The target is a MerR-type helix-turn-helix domain-containing protein from bacterium SCN 62-11, shown here as a sequence that may cover just one domain. Its largely helical site offers an aromatic and aliphatic patch bordered by charged side chains.

Target sequence: MKEPHDEVDYNNLIRIGELARRTGITVATLRYFESEELIACVRTRSRYRMFPKETVQVIGDIMHLKTLRLPLKEIRAILRNRSQGEGQSCEEYEELQNRLAHILEQKRVWDEQESQVRSMLAFYDSQQEPESEVG

Starting minibinder, 86 residues: GREEKKEAIREILEALKEAEGESPESLKKIIEKEMKKIASSGAGFSKEDLERLKRLLYNFVESKEDGEENPIESLEENLEWFLEDQ

Modelled complex:
């Protein structure tokens, strides 16, 4: 069992504002990530939300996975599997394969739509006979 | 369905944009009113997702209270991500 907060090291804690500065993510969005259990603050005697410095890397991972447009629920599952040493689980691999398949199908559909629009434009151009540049 | 959820979220966002200059207490009242409308609207949000949405909207009020930059832009982005979970 692995817990990032089994032993609190106050020298390795940063406030949410510093986390925002280091990551380029707004404080509001960091609160959202925390409320969605993507990151976890450490309760200390201070009145501020404190985060392990390692949270900077976790946020980077979240933003990278968001470039693949994965829902936050799926990102949470991936991060939890990685932290438990199960990042090679069949569930994560299958989830990513399903996402890739969806992306490829969307690309195929967009390619077909592009082809159809281009054909329609070409048909209209042939009906109106574009003006010759030689003249 | 998803389109009804998207429209409900758009309505909340517009209400909060129009009230952006109001007090935190007034914003909280607006949020409570809009959450009641959504719960009764048949848009199809689960109880858990309604609670998640409420927390997200209160984060916006907290951003305004703390004087954070671009609270509306953060709210819009967070709402888009919330909708992707739907």
């Amino acid at each position: 069992m692995k817990e990032p907060h089994d032993e609190v090291d106050y020298n390795n804690l940063i406030r949410i504002g510093e986390l925002a500065r280091r990551t380029g993510i707004t404080v509001a969005t960091l609160r959202y990530f925390e409320s969605e259990e993507l990151i976890a603050c450490v309760r200390t005697r201070s009145r501020y939300r404190m985060f392990p410095k390692e949270t900077v890397q976790v946020i980077g991972d979240i933003m990278h996975l968001k470039t693949l447009r994965l829902p936050l629920k799926e990102i949470r599952a991936i991060l939890r599997n990685r932290s438990q040493g199960e990042g090679q689980s069949c569930e994560e691999y299958e989830e990513l394969q399903n996402r890739l398949a969806h992306i490829l199908e969307q690309k195929r559909v967009w390619d077909e739509q592009e082809s159809q629009v281009r054909s329609m434009l070409a048909f209209y151009d042939s009906q109106q006979e574009p003006e010759s540049e030689v003249g | 369905g998803r389109e009804e959820k998207k429209e409900a979220i758009r309505e909340i966002l517009e209400a909060l944009k129009e009230a952006e200059g109001e007090s935190p207490e007034s914003l909280k009242k607006i949020i409570e009113k809009e959450m009641k409308k959504i719960a009764s609207s048949g848009a199809g949000f689960s109880k858990e997702d309604l609670e998640r949405l409420k927390r997200l909207l209160y984060n916006f009020v907290e951003s305004k209270e703390d004087g954070e930059e671009n609270p509306i832009e953060s709210l819009e982005e967070n709402l888009e991500w919330f909708l992707e979970d739907q």

The binder faces the site with helices 3 and 4 and the loop between them. All structures and binding effects here are predictions from computer models, not measurements. Each design is made from, and compared with, the best design so far.

Q: What do the binder replacements R52H, E62V and E68D do?

A: The modelled interaction gets much weaker. Binder Arg52 and Glu62 (helix 3) and Glu68 (loop) originally form salt bridges, the first with target Glu36 and the others with target Arg31. Shorter or uncharged side chains may not sustain them, but no reliable pose emerges to show this.

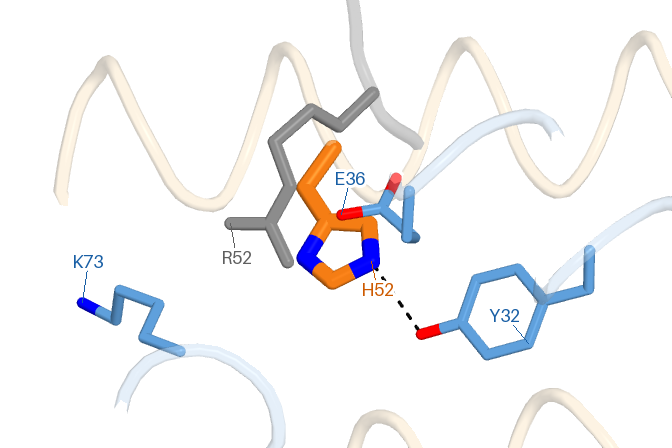
R52H near target Tyr32, Glu36 and Lys73, with the old side chain gray, the new one orange and target residues blue. The close-ups each come from a single predicted structure, whose polar contacts are dashed; a bond that most other predictions lack is treated as absent in the text.

Q: How does N59Y with E62K fare?

A: It weakens the modelled interaction. In helix 3, Tyr59 extends asparagine's packing on target Arg31 to Tyr32 and Ser35. Lys62, however, turns a salt bridge with Arg31 into a meeting of like charges, which may outweigh that gain.

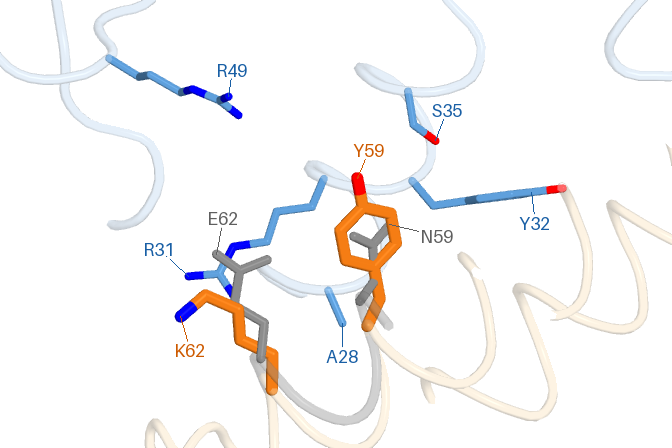
N59Y and E62K near target Arg31, Tyr32 and Ser35.

Q: What about S63M and N78Y?

A: The modelled interaction is far weaker. Met63 (helix 3) packs against target Arg31, which serine only grazed. Tyr78 (helix 4) gives up asparagine's hydrogen bond to target Thr29 and spreads across Ala28, Arg31 and Tyr32. Binder Asn59, Glu62 and Glu68 lose packing, suggesting crowding.

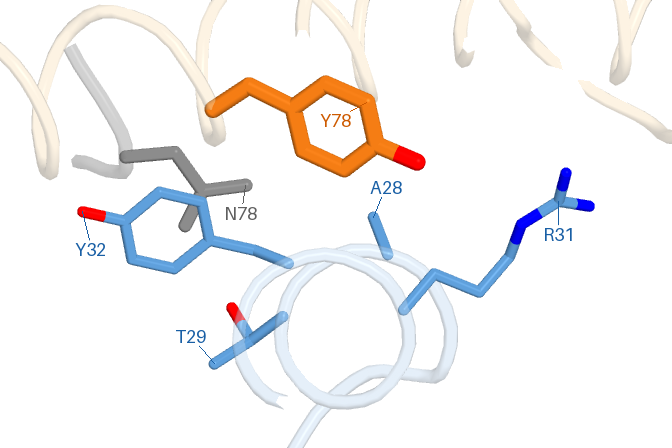
N78Y near target Ala28, Thr29, Arg31 and Tyr32.

Q: What follows from R52Y, S63L and E68D?

A: A much weaker modelled interaction, with no dependable pose. Tyr52 lacks the charge to pair with target Glu36, Leu63 adds bulk, and Asp68 has less reach toward target Arg31. Any of these could contribute.

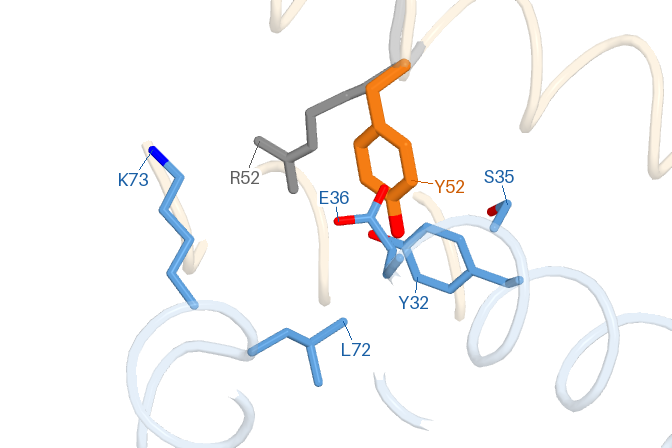
R52Y, overlaid on the earlier pose, near target Tyr32, Glu36 and Lys73.

Q: How do E62Q, E68F and D85Y work together?

A: The modelled interaction gets weaker. Gln62 and Phe68 forfeit their salt bridges to target Arg31, a plausible cost, though Phe68 packs on target Gly17 and Val27. In helix 4, Tyr85 trades aspartate's hydrogen bond to the target's Leu72 backbone for one to the Arg69 backbone, and lies against Leu70 and Pro71.

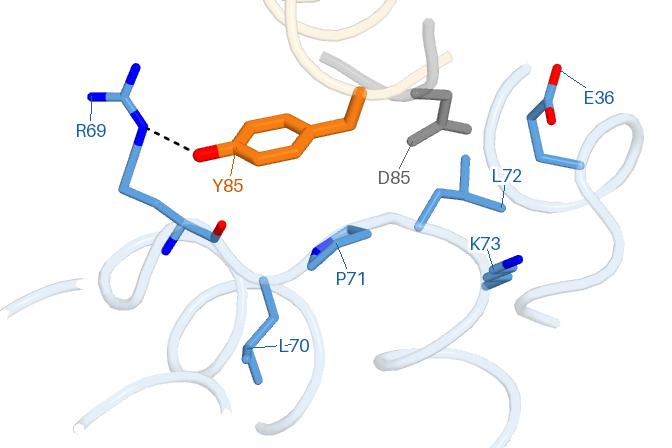
D85Y near target Arg69, Leu70, Pro71 and Leu72.

Q: What happens with N59K and N78I?

A: The modelled interaction weakens. Lys59 only brushes target Arg31, whose charge it shares. Ile78 packs against target Ala28 and Tyr32 but cannot hydrogen-bond to Thr29. The binder shifts, and its Glu62 and Asp66 lose their bridges to Arg31, perhaps costing more than a new bridge from Glu65 to target Arg49 repays.

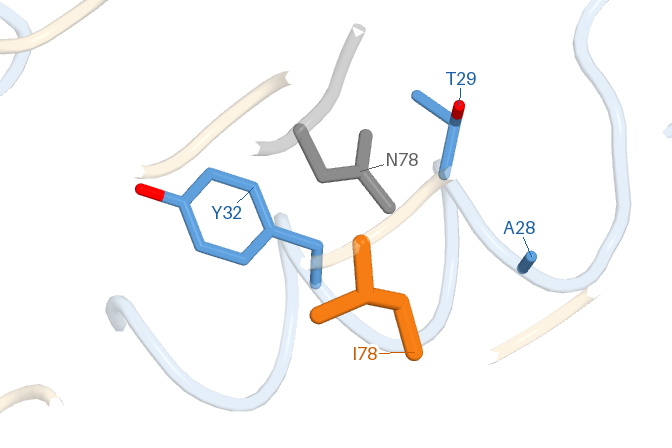
N78I near target Ala28, Thr29 and Tyr32.

Q: And E62Q with D85I?

A: These make the modelled interaction far weaker. Glutamine removes a charge that paired with target Arg31, and isoleucine's side chain cannot hydrogen-bond to the target's Leu72 backbone. Without a trustworthy pose, both explanations remain tentative.

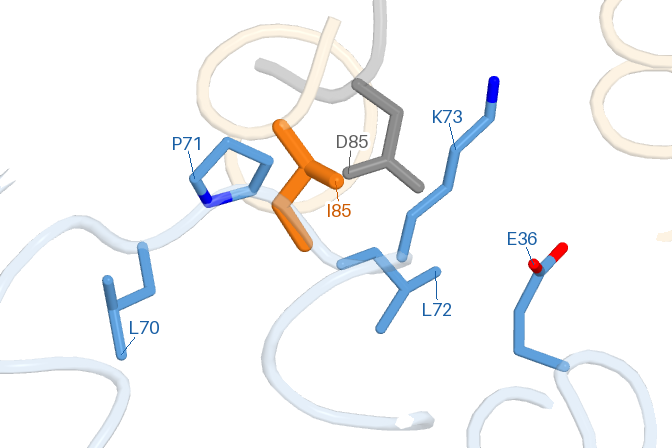
D85I near target Glu36, Leu72 and Lys73.

Q: What comes of E68Q, N78D and E84A?

A: The modelled interaction weakens sharply, and the binder's placement is uncertain. The replacements remove the charges that Glu68 offered target Arg31 and Glu84 (helix 4) offered target Lys66. Asp78 may also be a poor neighbour for the target's Tyr32 ring.

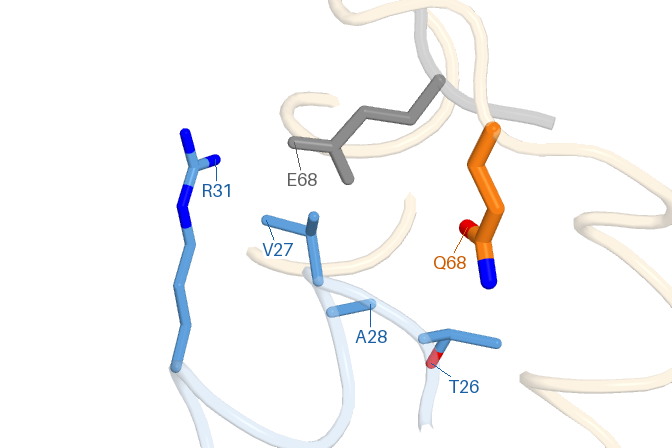
E68Q near target Val27, Ala28 and Arg31.

Q: How does a design with R52Y, N78V and D85Y do?

A: Its modelled interaction is much weaker. Tyr52 meets target Glu36 with a hydrogen bond in place of a salt bridge. Val78 and Tyr85 pack against the target but drop the hydrogen bonds to Thr29 and Leu72. The pose moves and binder Glu62 leaves Arg31, so the packing seemingly fails to cover the polar losses.

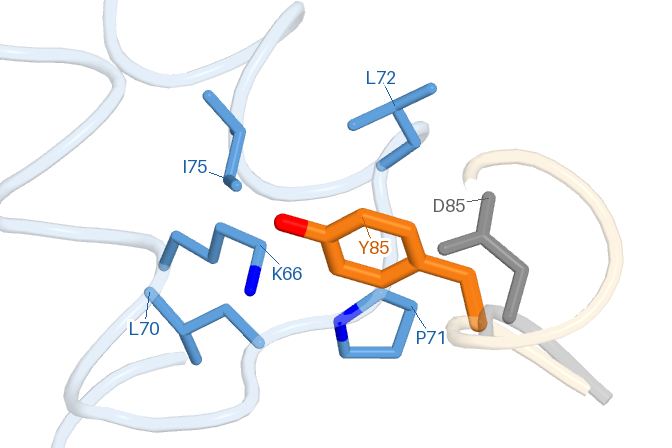
D85Y near target Pro71 and Leu72, with the old binder overlaid on the new pose.

Q: What is the effect of D49E and R52Y?

A: The modelled interaction becomes far weaker, with no convincing pose. Asp49 in helix 3 hardly reached target Lys73, so losing Arg52's bridge to target Glu36 seems the likelier cause, though neither replacement is tried alone.

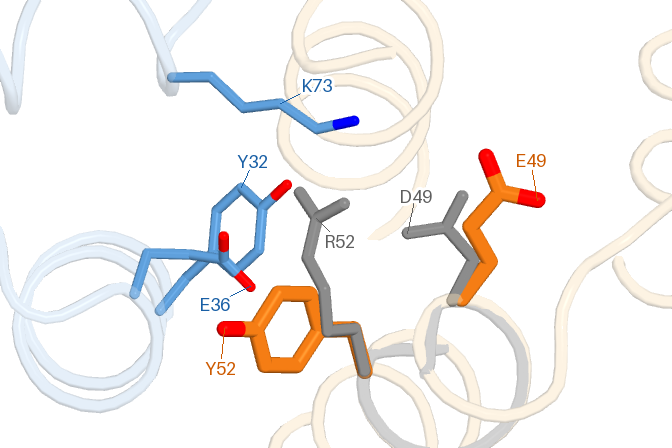
D49E and R52Y, overlaid on the earlier pose, near target Tyr32, Glu36 and Lys73.

Q: Where do E84Q and D85I lead?

A: To a much weaker modelled interaction. The end of helix 4 loses the acidic groups that held target Lys66 and the Leu72 backbone. They may serve as an anchor, but the new pose is too uncertain to tell.

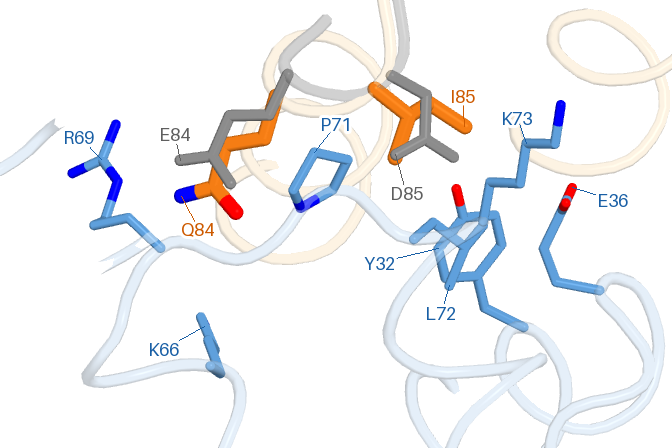
E84Q and D85I near target Lys66, Leu72 and Lys73.

Q: What do K36R and N59I bring?

A: The modelled interaction gets stronger, and both are carried forward. Binder position 36, in helix 2, makes no lasting target contact either way. Ile59 packs against target Ala28 and Tyr32 as well as Arg31, so a better hydrophobic fit is the likely reason. The gain comes despite binder Glu68 losing its bridge to Arg31.

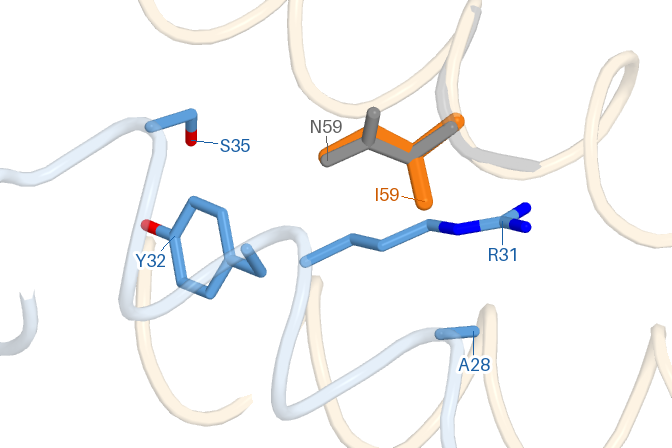
N59I near target Ala28, Arg31 and Tyr32.

Q: How about S74T, E76Q and N78M, all in helix 4?

A: They strengthen the modelled interaction and join the best design so far. Thr74 loses serine's hydrogen bond to target Thr26, and position 76 still has no steady contact. Met78 gives up hydrogen bonds to target Ala28 and Thr29 but stays against Tyr32. Flexible, nonpolar methionine may suit that ring, although the contacts do not clearly explain the gain.

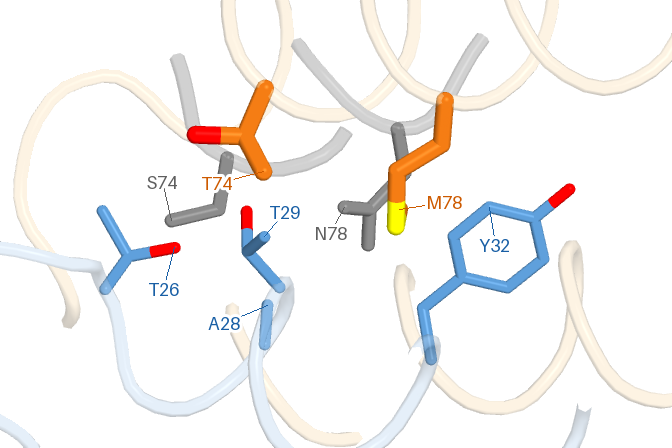
S74T and N78M near target Thr26, Ala28, Thr29 and Tyr32.

Q: What results from S63N, E84A and D85I?

A: The modelled interaction gets far weaker. Asn63 gains a hydrogen bond to target Arg31. Ala84 and Ile85 touch target Lys66 and Leu72, but without the former salt bridge and hydrogen bonds, and binder Met78 leaves Tyr32. Nonpolar contact appears a poor substitute at this end of helix 4.

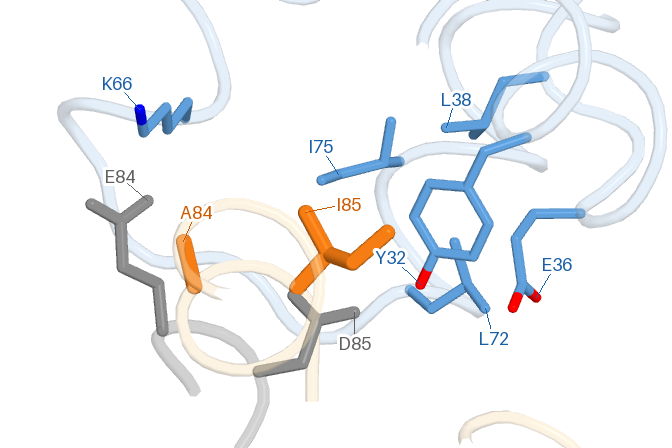
E84A and D85I near target Lys66 and Leu72, with the old binder overlaid on the new pose.

Q: What do R2Y, S63A and M78L change?

A: The modelled interaction stays about level, and they are not kept. Position 2, in helix 1, has no steady target contact, and Ala63 touches as lightly as serine. Leu78 packs on target Thr29 as well as Tyr32, while binder Trp81 loses Tyr32, possibly an even trade.

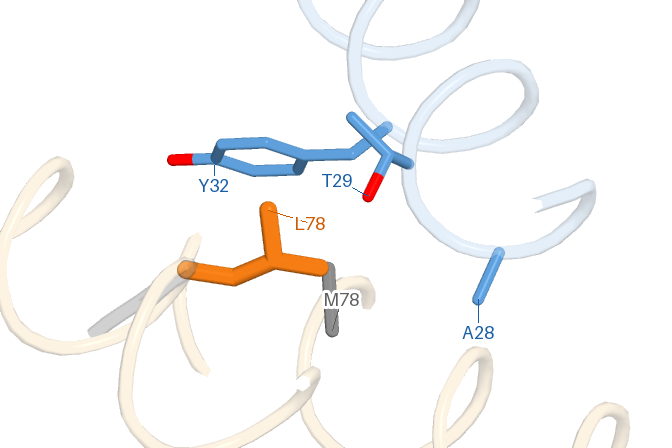
M78L near target Ala28, Thr29 and Tyr32.

Q: How do R52Q and E62A turn out?

A: They leave the modelled interaction much weaker. Gln52 hydrogen-bonds to target Tyr32 and rests against Glu36, while Ala62 scarcely reaches target Arg31. Both original salt bridges are gone, and a new one from binder Arg55 to Glu36 apparently cannot compensate.

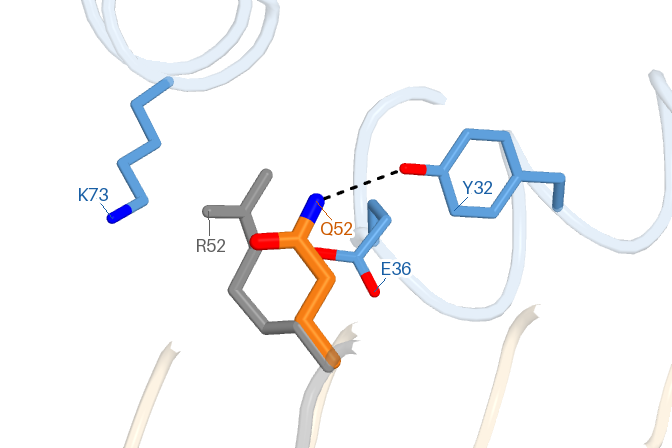
R52Q near target Tyr32, Glu36 and Lys73, with the old binder overlaid on the new pose.

Q: What happens with L56M, I59E and F82M?

A: The modelled interaction weakens greatly, leaving no reliable pose. Leu56 (helix 3) and Ile59 both packed against target Tyr32, which Phe82 (helix 4) only skimmed. Putting charged Glu59 into this nonpolar patch is a plausible cause, though either methionine could share the blame.

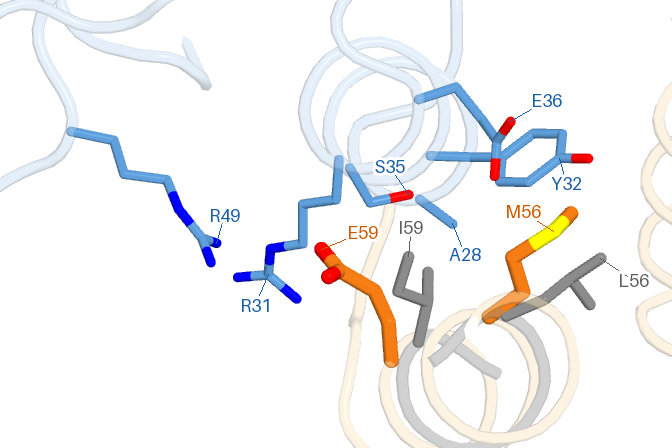
L56M and I59E, overlaid on the earlier pose, near target Ala28, Arg31 and Tyr32.

The best design overall carries K36R, N59I, S74T, E76Q and N78M. Its modelled interaction is far stronger than the starting design's, and its interface is predicted with confidence.

Final sequence: GREEKKEAIREILEALKEAEGESPESLKKIIEKEMRKIASSGAGFSKEDLERLKRLLYIFVESKEDGEENPIETLQEMLEWFLEDQ

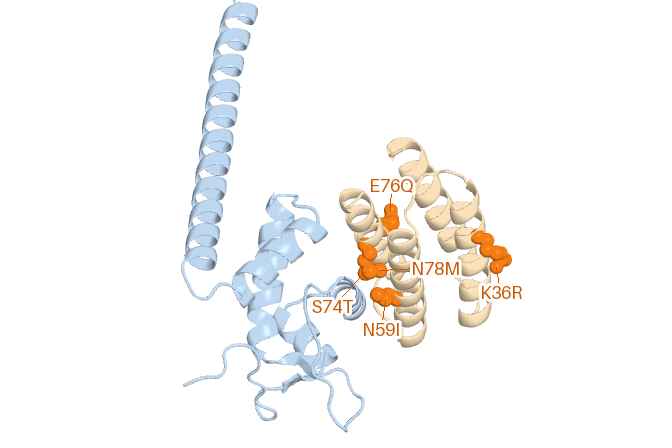
The final complex, with the target pale blue, the binder pale orange and side chains that differ from the start as orange spheres.

For this target, the predictions favor a hydrophobic centre around its Tyr32: binder Leu56, Ile59, methionine or leucine at 78, and Trp81, which also packs against target Thr29, Phe33 and Lys66. Around that centre they favor matched charges, with binder Arg52 facing target Glu36, Glu62 and Asp66 facing Arg31, and Glu84 facing Lys66. Binder Asp85 hydrogen-bonds to the target's Leu72 backbone, and Glu68 lies against target Val27 and bonds to the Ala28 backbone.

Replacements are only tried in combination, so individual roles are inferred, and Asp66 and Trp81 are never varied. With that caution, the predictions argue against a charge at binder position 59, anything larger than serine at 63, and giving up Arg52, Glu62, Glu68, Glu84 or Asp85, even in exchange for more packing.